The target was a BrnT family toxin, possibly one domain of the full protein, and the binder was a 90-residue minibinder. Complexes and outcomes alike were computed, never measured, so every statement about binding here is a prediction drawn from modelled structures.

Target sequence: MNDYEWDESKRLSNVAKHRIDFAAVNEFEWETAHAEESDRYGEIRYAATGYIGSRLHRVIYTIRGDRKRIISIRKASPREMREYAQA

Starting binder: MSAEEIDKILRKKQRRIAKLAAKQELDLLNLLDGSGLSKSEKEEILKELEKAQKKVLKKYKKLIEKFEKKNGLKGKKKKKKKKKKKKKKQ

The starting design laid two helices on the target, with a third, lysine-rich helix trailing at the edge. Helix 1 ran along the target's helical residues P78, M81, R82, Y84 and A85: L26 sat on the first three, A22 and A18 met Y84, and K19 reached A85 and A87. Helix 2 faced the target's strand residues Y51 and R55 and the acidic loop residue E29, using L57, E50 and K61. Each mutant below was built on the parent, meaning the best design so far.

## Mutant 1: A22→M

A22, in the middle of helix 1, packed against the target's Y84, and its backbone hydrogen-bonded to Y51. The swap put a long, flexible side chain there. With A22→M in place, the binder appeared to underperform the parent by a wide margin, in prediction. M22 could not be placed with any confidence. A likely reason is size: methionine is much bulkier than alanine. The parent stayed as it was.

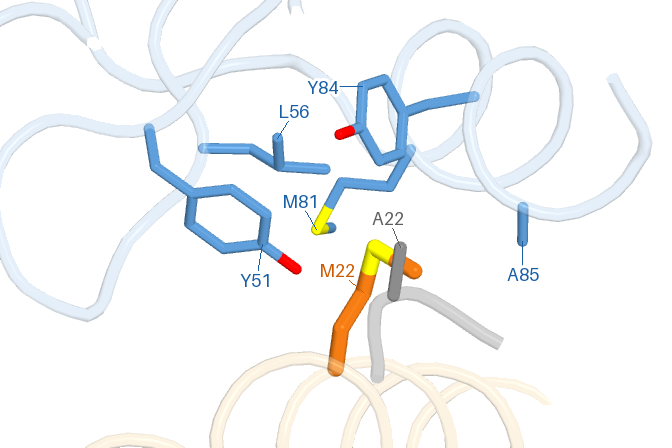
Close-up of A22→M, with the old side chain in gray, the new one in orange and the target's Y51, L56, M81, Y84 and A85 in blue. Dashes in these pictures mark polar contacts in a single prediction; the discussion ignores those that don't recur across predictions.

## Mutant 2: K79→Y

K79, on helix 3, rested against the target's Y4 and N26. The swap traded a charged chain for an aromatic ring. Despite K79→Y, the predicted interaction was essentially undisturbed. The binder's placement shifted, and Y79 made only marginal contact with the target's W30. The old contacts were probably worth little. The parent was kept.

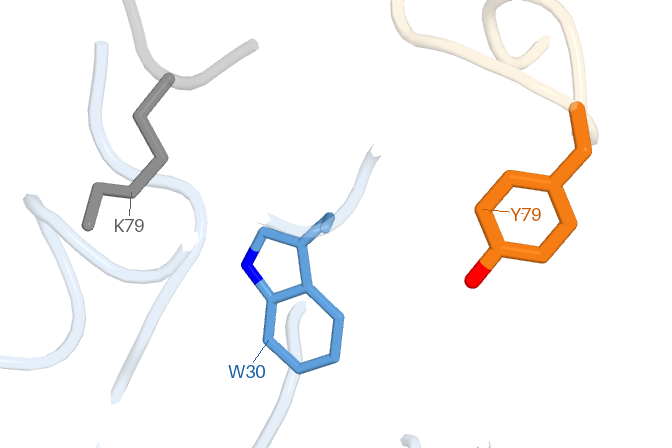
Close-up of K79→Y, with the old binder laid onto the new pose and the target's W30 drawn.

## Mutant 3: L26→Q

L26, further along helix 1, covered the target's P78, M81 and R82. The swap kept a mid-sized side chain but made it polar. Note re L26→Q: it was predicted to weaken affinity for the target severely. The model gave Q26 no reliable position. Glutamine probably suited the greasy surface of P78 and M81 poorly. The parent remained.

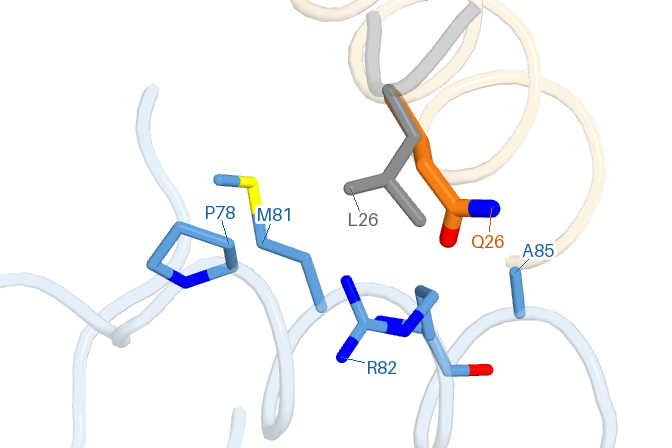
Close-up of L26→Q, with the target's P78, M81, R82 and A85 drawn.

## Mutant 4: K61→Y

K61, on helix 2, formed a salt bridge with the target's E29 and lay against it. The swap replaced the positive charge with a neutral ring. The K61→Y mutant's predicted affinity probably sank far below the parent's. Y61 had no dependable placement in the model. The likely cost was the lost charge pairing with E29. The parent was unchanged.

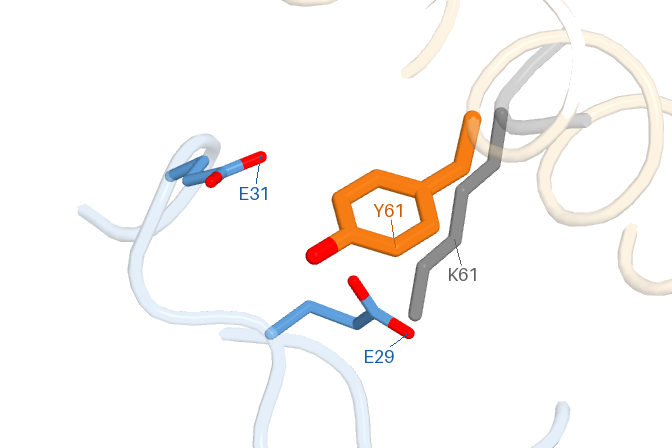
Close-up of K61→Y, with the target's E29 and E31 drawn.

## Mutant 5: K88→E

K88 sat in the loose tail at the binder's end and had no lasting contact with the target. The swap reversed its charge. It was binding to the target that was assessed for K88→E, and the mutant was predicted to bind about as strongly as the parent. E88 found no steady partner either, though the pose moved. A residue this remote probably had little to gain or lose. The parent carried on.

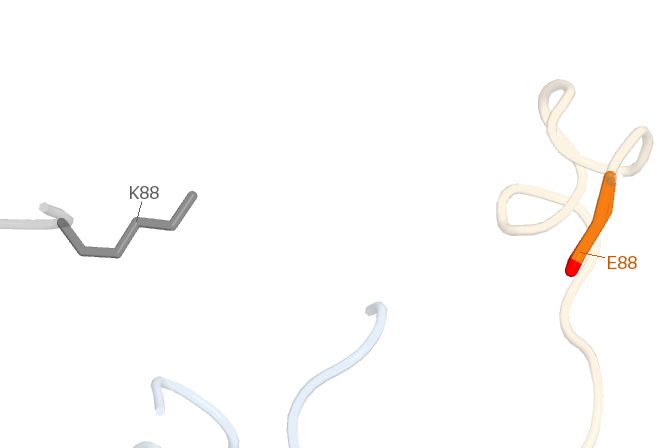
Close-up of K88→E, with the old binder laid onto the new pose and no target residue close enough to draw.

## Mutant 6: K85→F

K85, late in helix 3, also lacked a stable target contact. The swap offered a large aromatic ring. With K85→F in place, the binder appeared to match the parent, in prediction. The pose shifted, yet F85 settled on nothing. An aromatic side chain probably helps only where there is a surface to cover. The parent stood.

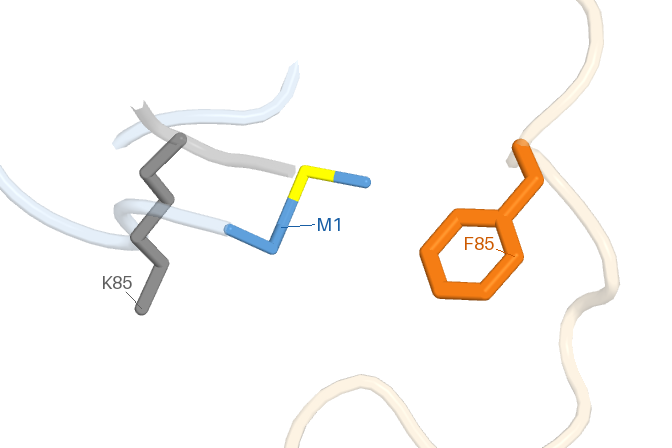
Close-up of K85→F, with the old binder laid onto the new pose and the target's M1 drawn.

## Mutant 7: K61→Q

This swap returned to K61 and its salt bridge with the target's E29, this time with a polar but uncharged side chain. Due to K61→Q, the predicted interaction was badly undermined. Q61 could not be positioned confidently. Tyrosine and glutamine differ in shape but both lack lysine's positive charge, which points to charge as the likely issue. The parent was retained.

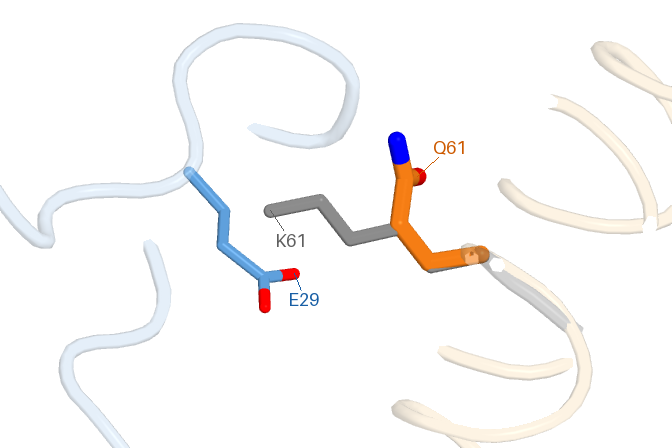
Close-up of K61→Q, with the target's E29 drawn.

## Mutant 8: E25→S

E25, on helix 1, made a salt bridge with the target's R55 and packed against M81. The swap left a small, neutral side chain. Note re E25→S: it was predicted to improve affinity for the target, a plain gain. S25 kept only a slight touch on M81, and the pose shifted. The binder's E43 now made a salt bridge with R55, which probably made up for the lost charge. Why the result was better, not merely equal, the contacts don't fully show. E25→S became part of the parent.

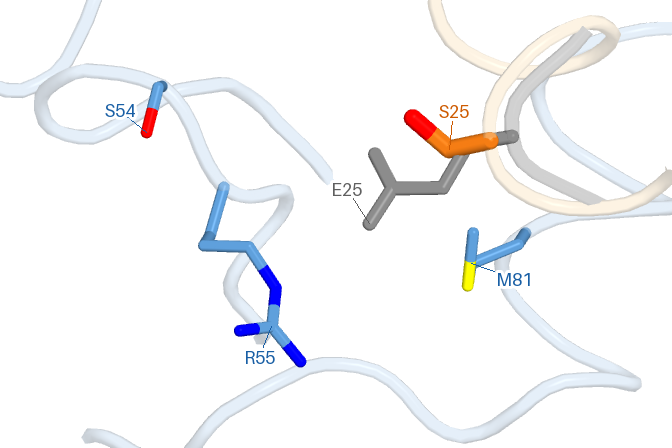
Close-up of E25→S, with the target's S54, R55 and M81 drawn.

## Mutant 9: K19→L

K19, on helix 1, packed on the target's A85, and its side chain hydrogen-bonded to the backbone of A87. The swap gave a greasy side chain instead. The K19→L mutant's predicted affinity probably sank far below the parent's. L19 packed on Y84, the pose shifted, and L26 lost its contact with P78. Leucine cannot make lysine's hydrogen bond, a likely part of the cost. The parent, with S25, was kept.

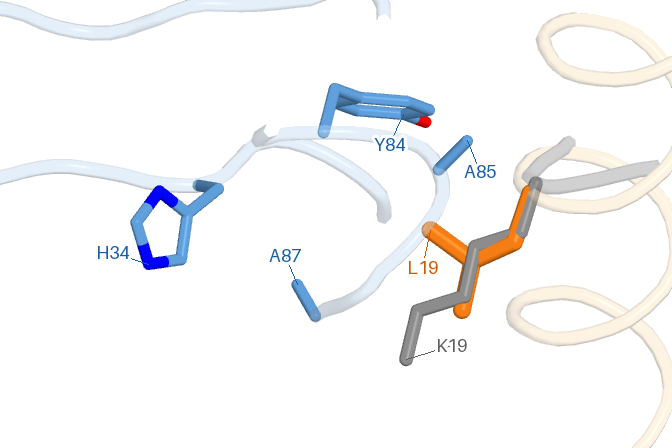
Close-up of K19→L, with the target's H34, Y84, A85 and A87 drawn.

## Mutant 10: K84→P

K84, on helix 3, had no steady target contact. The swap introduced proline, which tends to disrupt helices. It was binding to the target that was assessed for K84→P, and the mutant was predicted to bind about as strongly as the parent. P84 made no lasting contact, although the pose moved. This stretch of helix probably mattered little to the interface. The parent was unchanged.

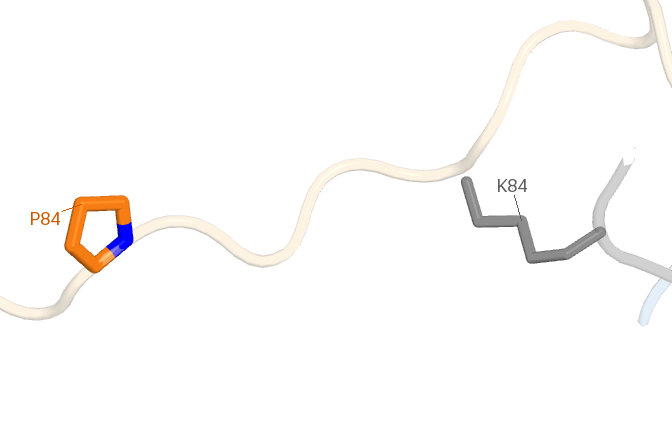
Close-up of K84→P, with the old binder laid onto the new pose and no target residue close enough to draw.

## Mutant 11: K19→V

K19 was tried again, its contacts with the target's A85 and the backbone of A87 now facing replacement by a shorter greasy side chain. With K19→V in place, the binder appeared to underperform the parent heavily, in prediction. V19 had no trustworthy position. Like leucine, valine cannot hydrogen-bond through its side chain, so the same loss probably applied. The parent remained.

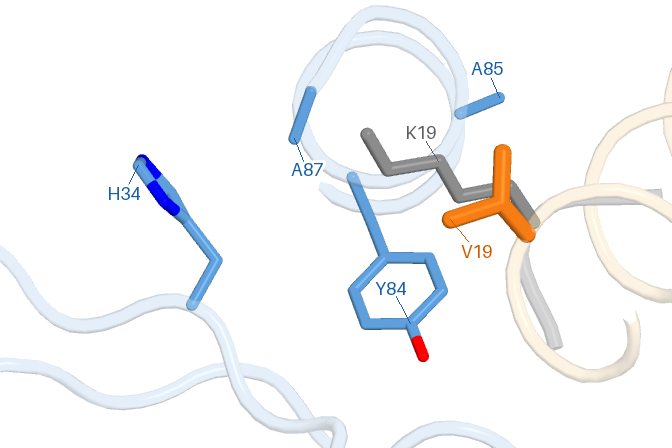
Close-up of K19→V, with the target's H34, Y84, A85 and A87 drawn.

## Mutant 12: L57→R

L57, on helix 2, packed on the target's Y51. The swap brought in a long, positively charged side chain. Due to L57→R, the predicted interaction was strongly reinforced. R57 still packed on Y51, and it added a salt bridge with E29 and a hydrogen bond to the backbone of G53. As the pose shifted, L26 gained contact with M81, while L29 lost its own and K61 gave up its salt bridge with E29. Positive charge beside an acidic residue is the likeliest gain. L57→R joined E25→S in the parent.

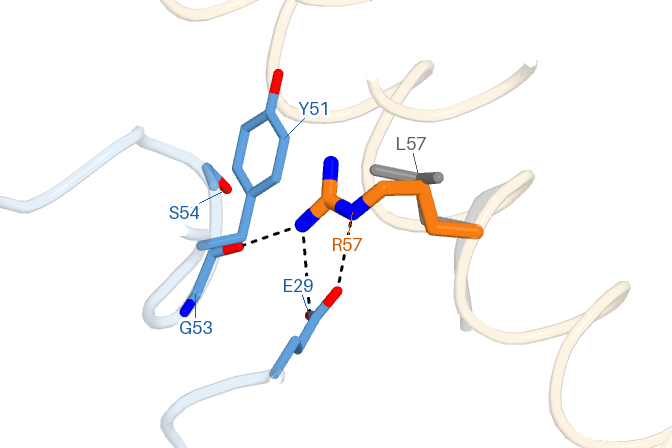
Close-up of L57→R, with the target's E29, Y51, G53 and S54 drawn.

## Mutant 13: K81→L

K81, on helix 3, had no stable target contact. The swap exchanged charge for grease. Note re K81→L: it was predicted to leave affinity for the target about as it was. L81 found no steady contact either, so there was probably little for the change to act on. The parent stayed.

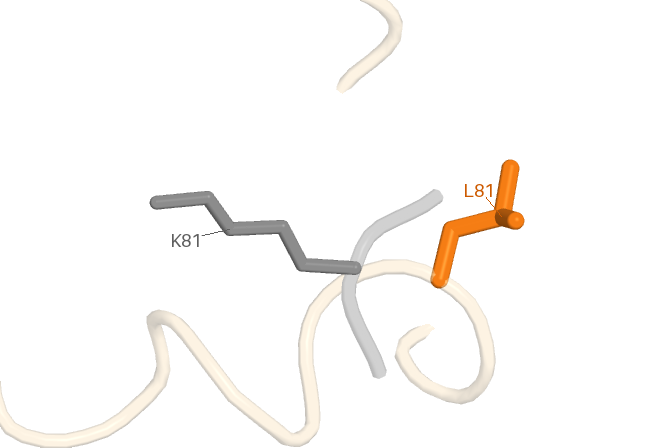
Close-up of K81→L, with the old binder laid onto the new pose and no target residue close enough to draw.

## Mutant 14: K58→Q

K58 sat beside R57 on helix 2 but made no steady target contact itself. The swap removed its charge. The K58→Q mutant's predicted affinity probably stayed level with the parent's. Q58 hydrogen-bonded to the target's E29, while the binder's E65 came close to the like-charged E31. E29 already had R57 as a partner, so the extra bond probably added little. The parent was kept.

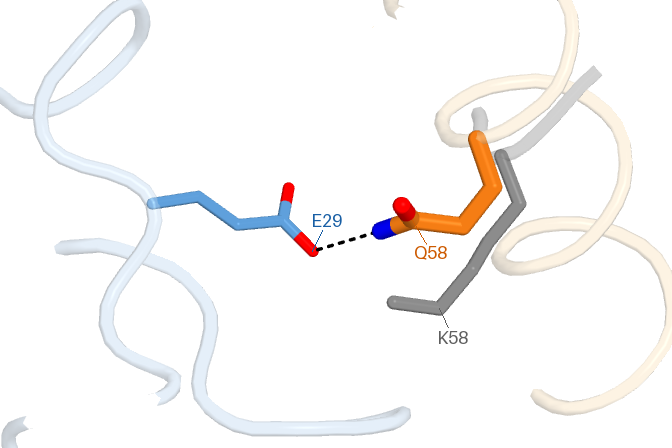
Close-up of K58→Q, with the target's E29 drawn.

## Mutant 15: A22→F

The swap placed a large aromatic ring at A22, which still packed on the target's Y84 and bonded to Y51 through its backbone. It was binding to the target that was assessed for A22→F, and the mutant was predicted to bind far less strongly than the parent. F22 packed on M81 and R82, but L26 lost P78, M81 and R82. K61 gained a salt bridge with E31, and E65 drew near that same acidic residue. As with methionine, the likely problem was bulk. The parent stood.

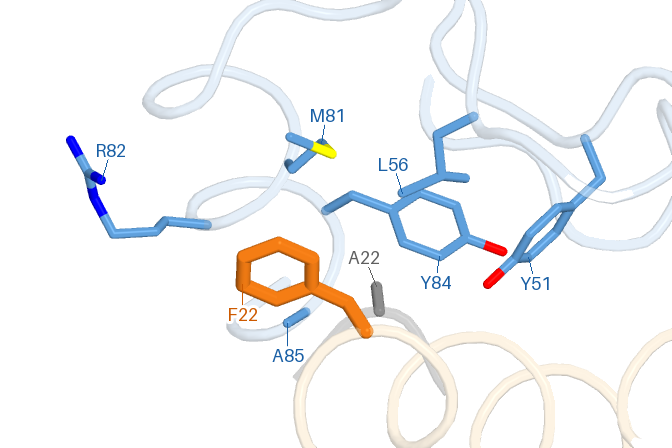
Close-up of A22→F, with the target's Y51, L56, M81, R82, Y84 and A85 drawn.

## Mutant 16: R15→K

R15, on helix 1, packed on the target's T32. The swap kept the positive charge. With R15→K in place, the binder appeared to match the parent, in prediction. K15 packed on T32 as well, and K61 gained a salt bridge with E31. The two side chains are alike in charge and length, which probably explains the tie. The parent was unchanged.

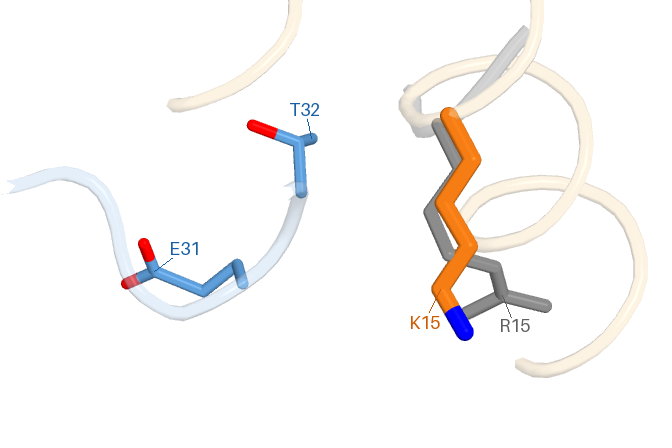
Close-up of R15→K, with the target's E31 and T32 drawn.

## Mutant 17: A18→L

A18, on helix 1, packed on the target's T32 and Y84. The swap made this small residue larger. Due to A18→L, the predicted interaction was undermined, plainly though not drastically. L18 touched T32, Y84 and also Y51; R15 gained a hydrogen bond to the backbone of E31, and L29 packed on M81. Yet A22 lost its backbone hydrogen bond to Y51. The added bulk probably cost more than its contacts returned. The parent was kept.

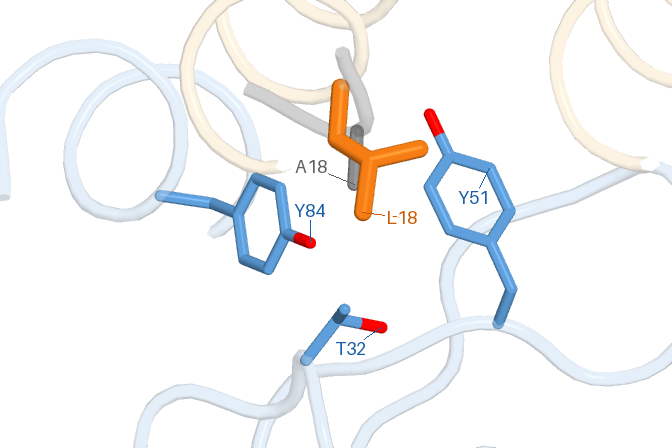
Close-up of A18→L, with the target's T32, Y51 and Y84 drawn.

## The best design

The best design overall was the start carrying E25→S/L57→R, predicted to bind far better than the start itself.

Final binder: MSAEEIDKILRKKQRRIAKLAAKQSLDLLNLLDGSGLSKSEKEEILKELEKAQKKVRKKYKKLIEKFEKKNGLKGKKKKKKKKKKKKKKQ

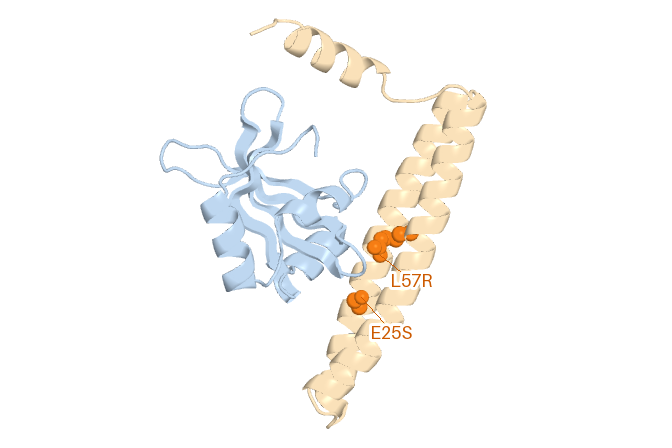
The whole final complex, with the target in pale blue, the binder in pale orange and the side chains that differ from the start as orange spheres.

## What this target wants from a binder

The predictions favored a helix 1 that stayed slim where it crossed Y51 and Y84. Alanine served best of the residues tried at 22 and 18, and larger side chains cost affinity even when they added contacts. L26 should stay greasy to cover P78 and M81, though only glutamine tested this. K19 should keep a side chain able to hydrogen-bond to the backbone of A87, since leucine and valine both failed there in prediction.

On helix 2, the acidic E29 favored a positive partner. Arginine at 57 did this best while also holding Y51 and G53. K61 mattered in the starting design, but it was not retested once R57 had taken over E29. The target's R55 called for acidic partners, and E43 and E50 filled that role in the final model without E25.

The predictions advise against bulk at 18 and 22, against losing polarity at 19, and against spending effort on the far end of helix 3, where changes in charge, size and shape made little difference.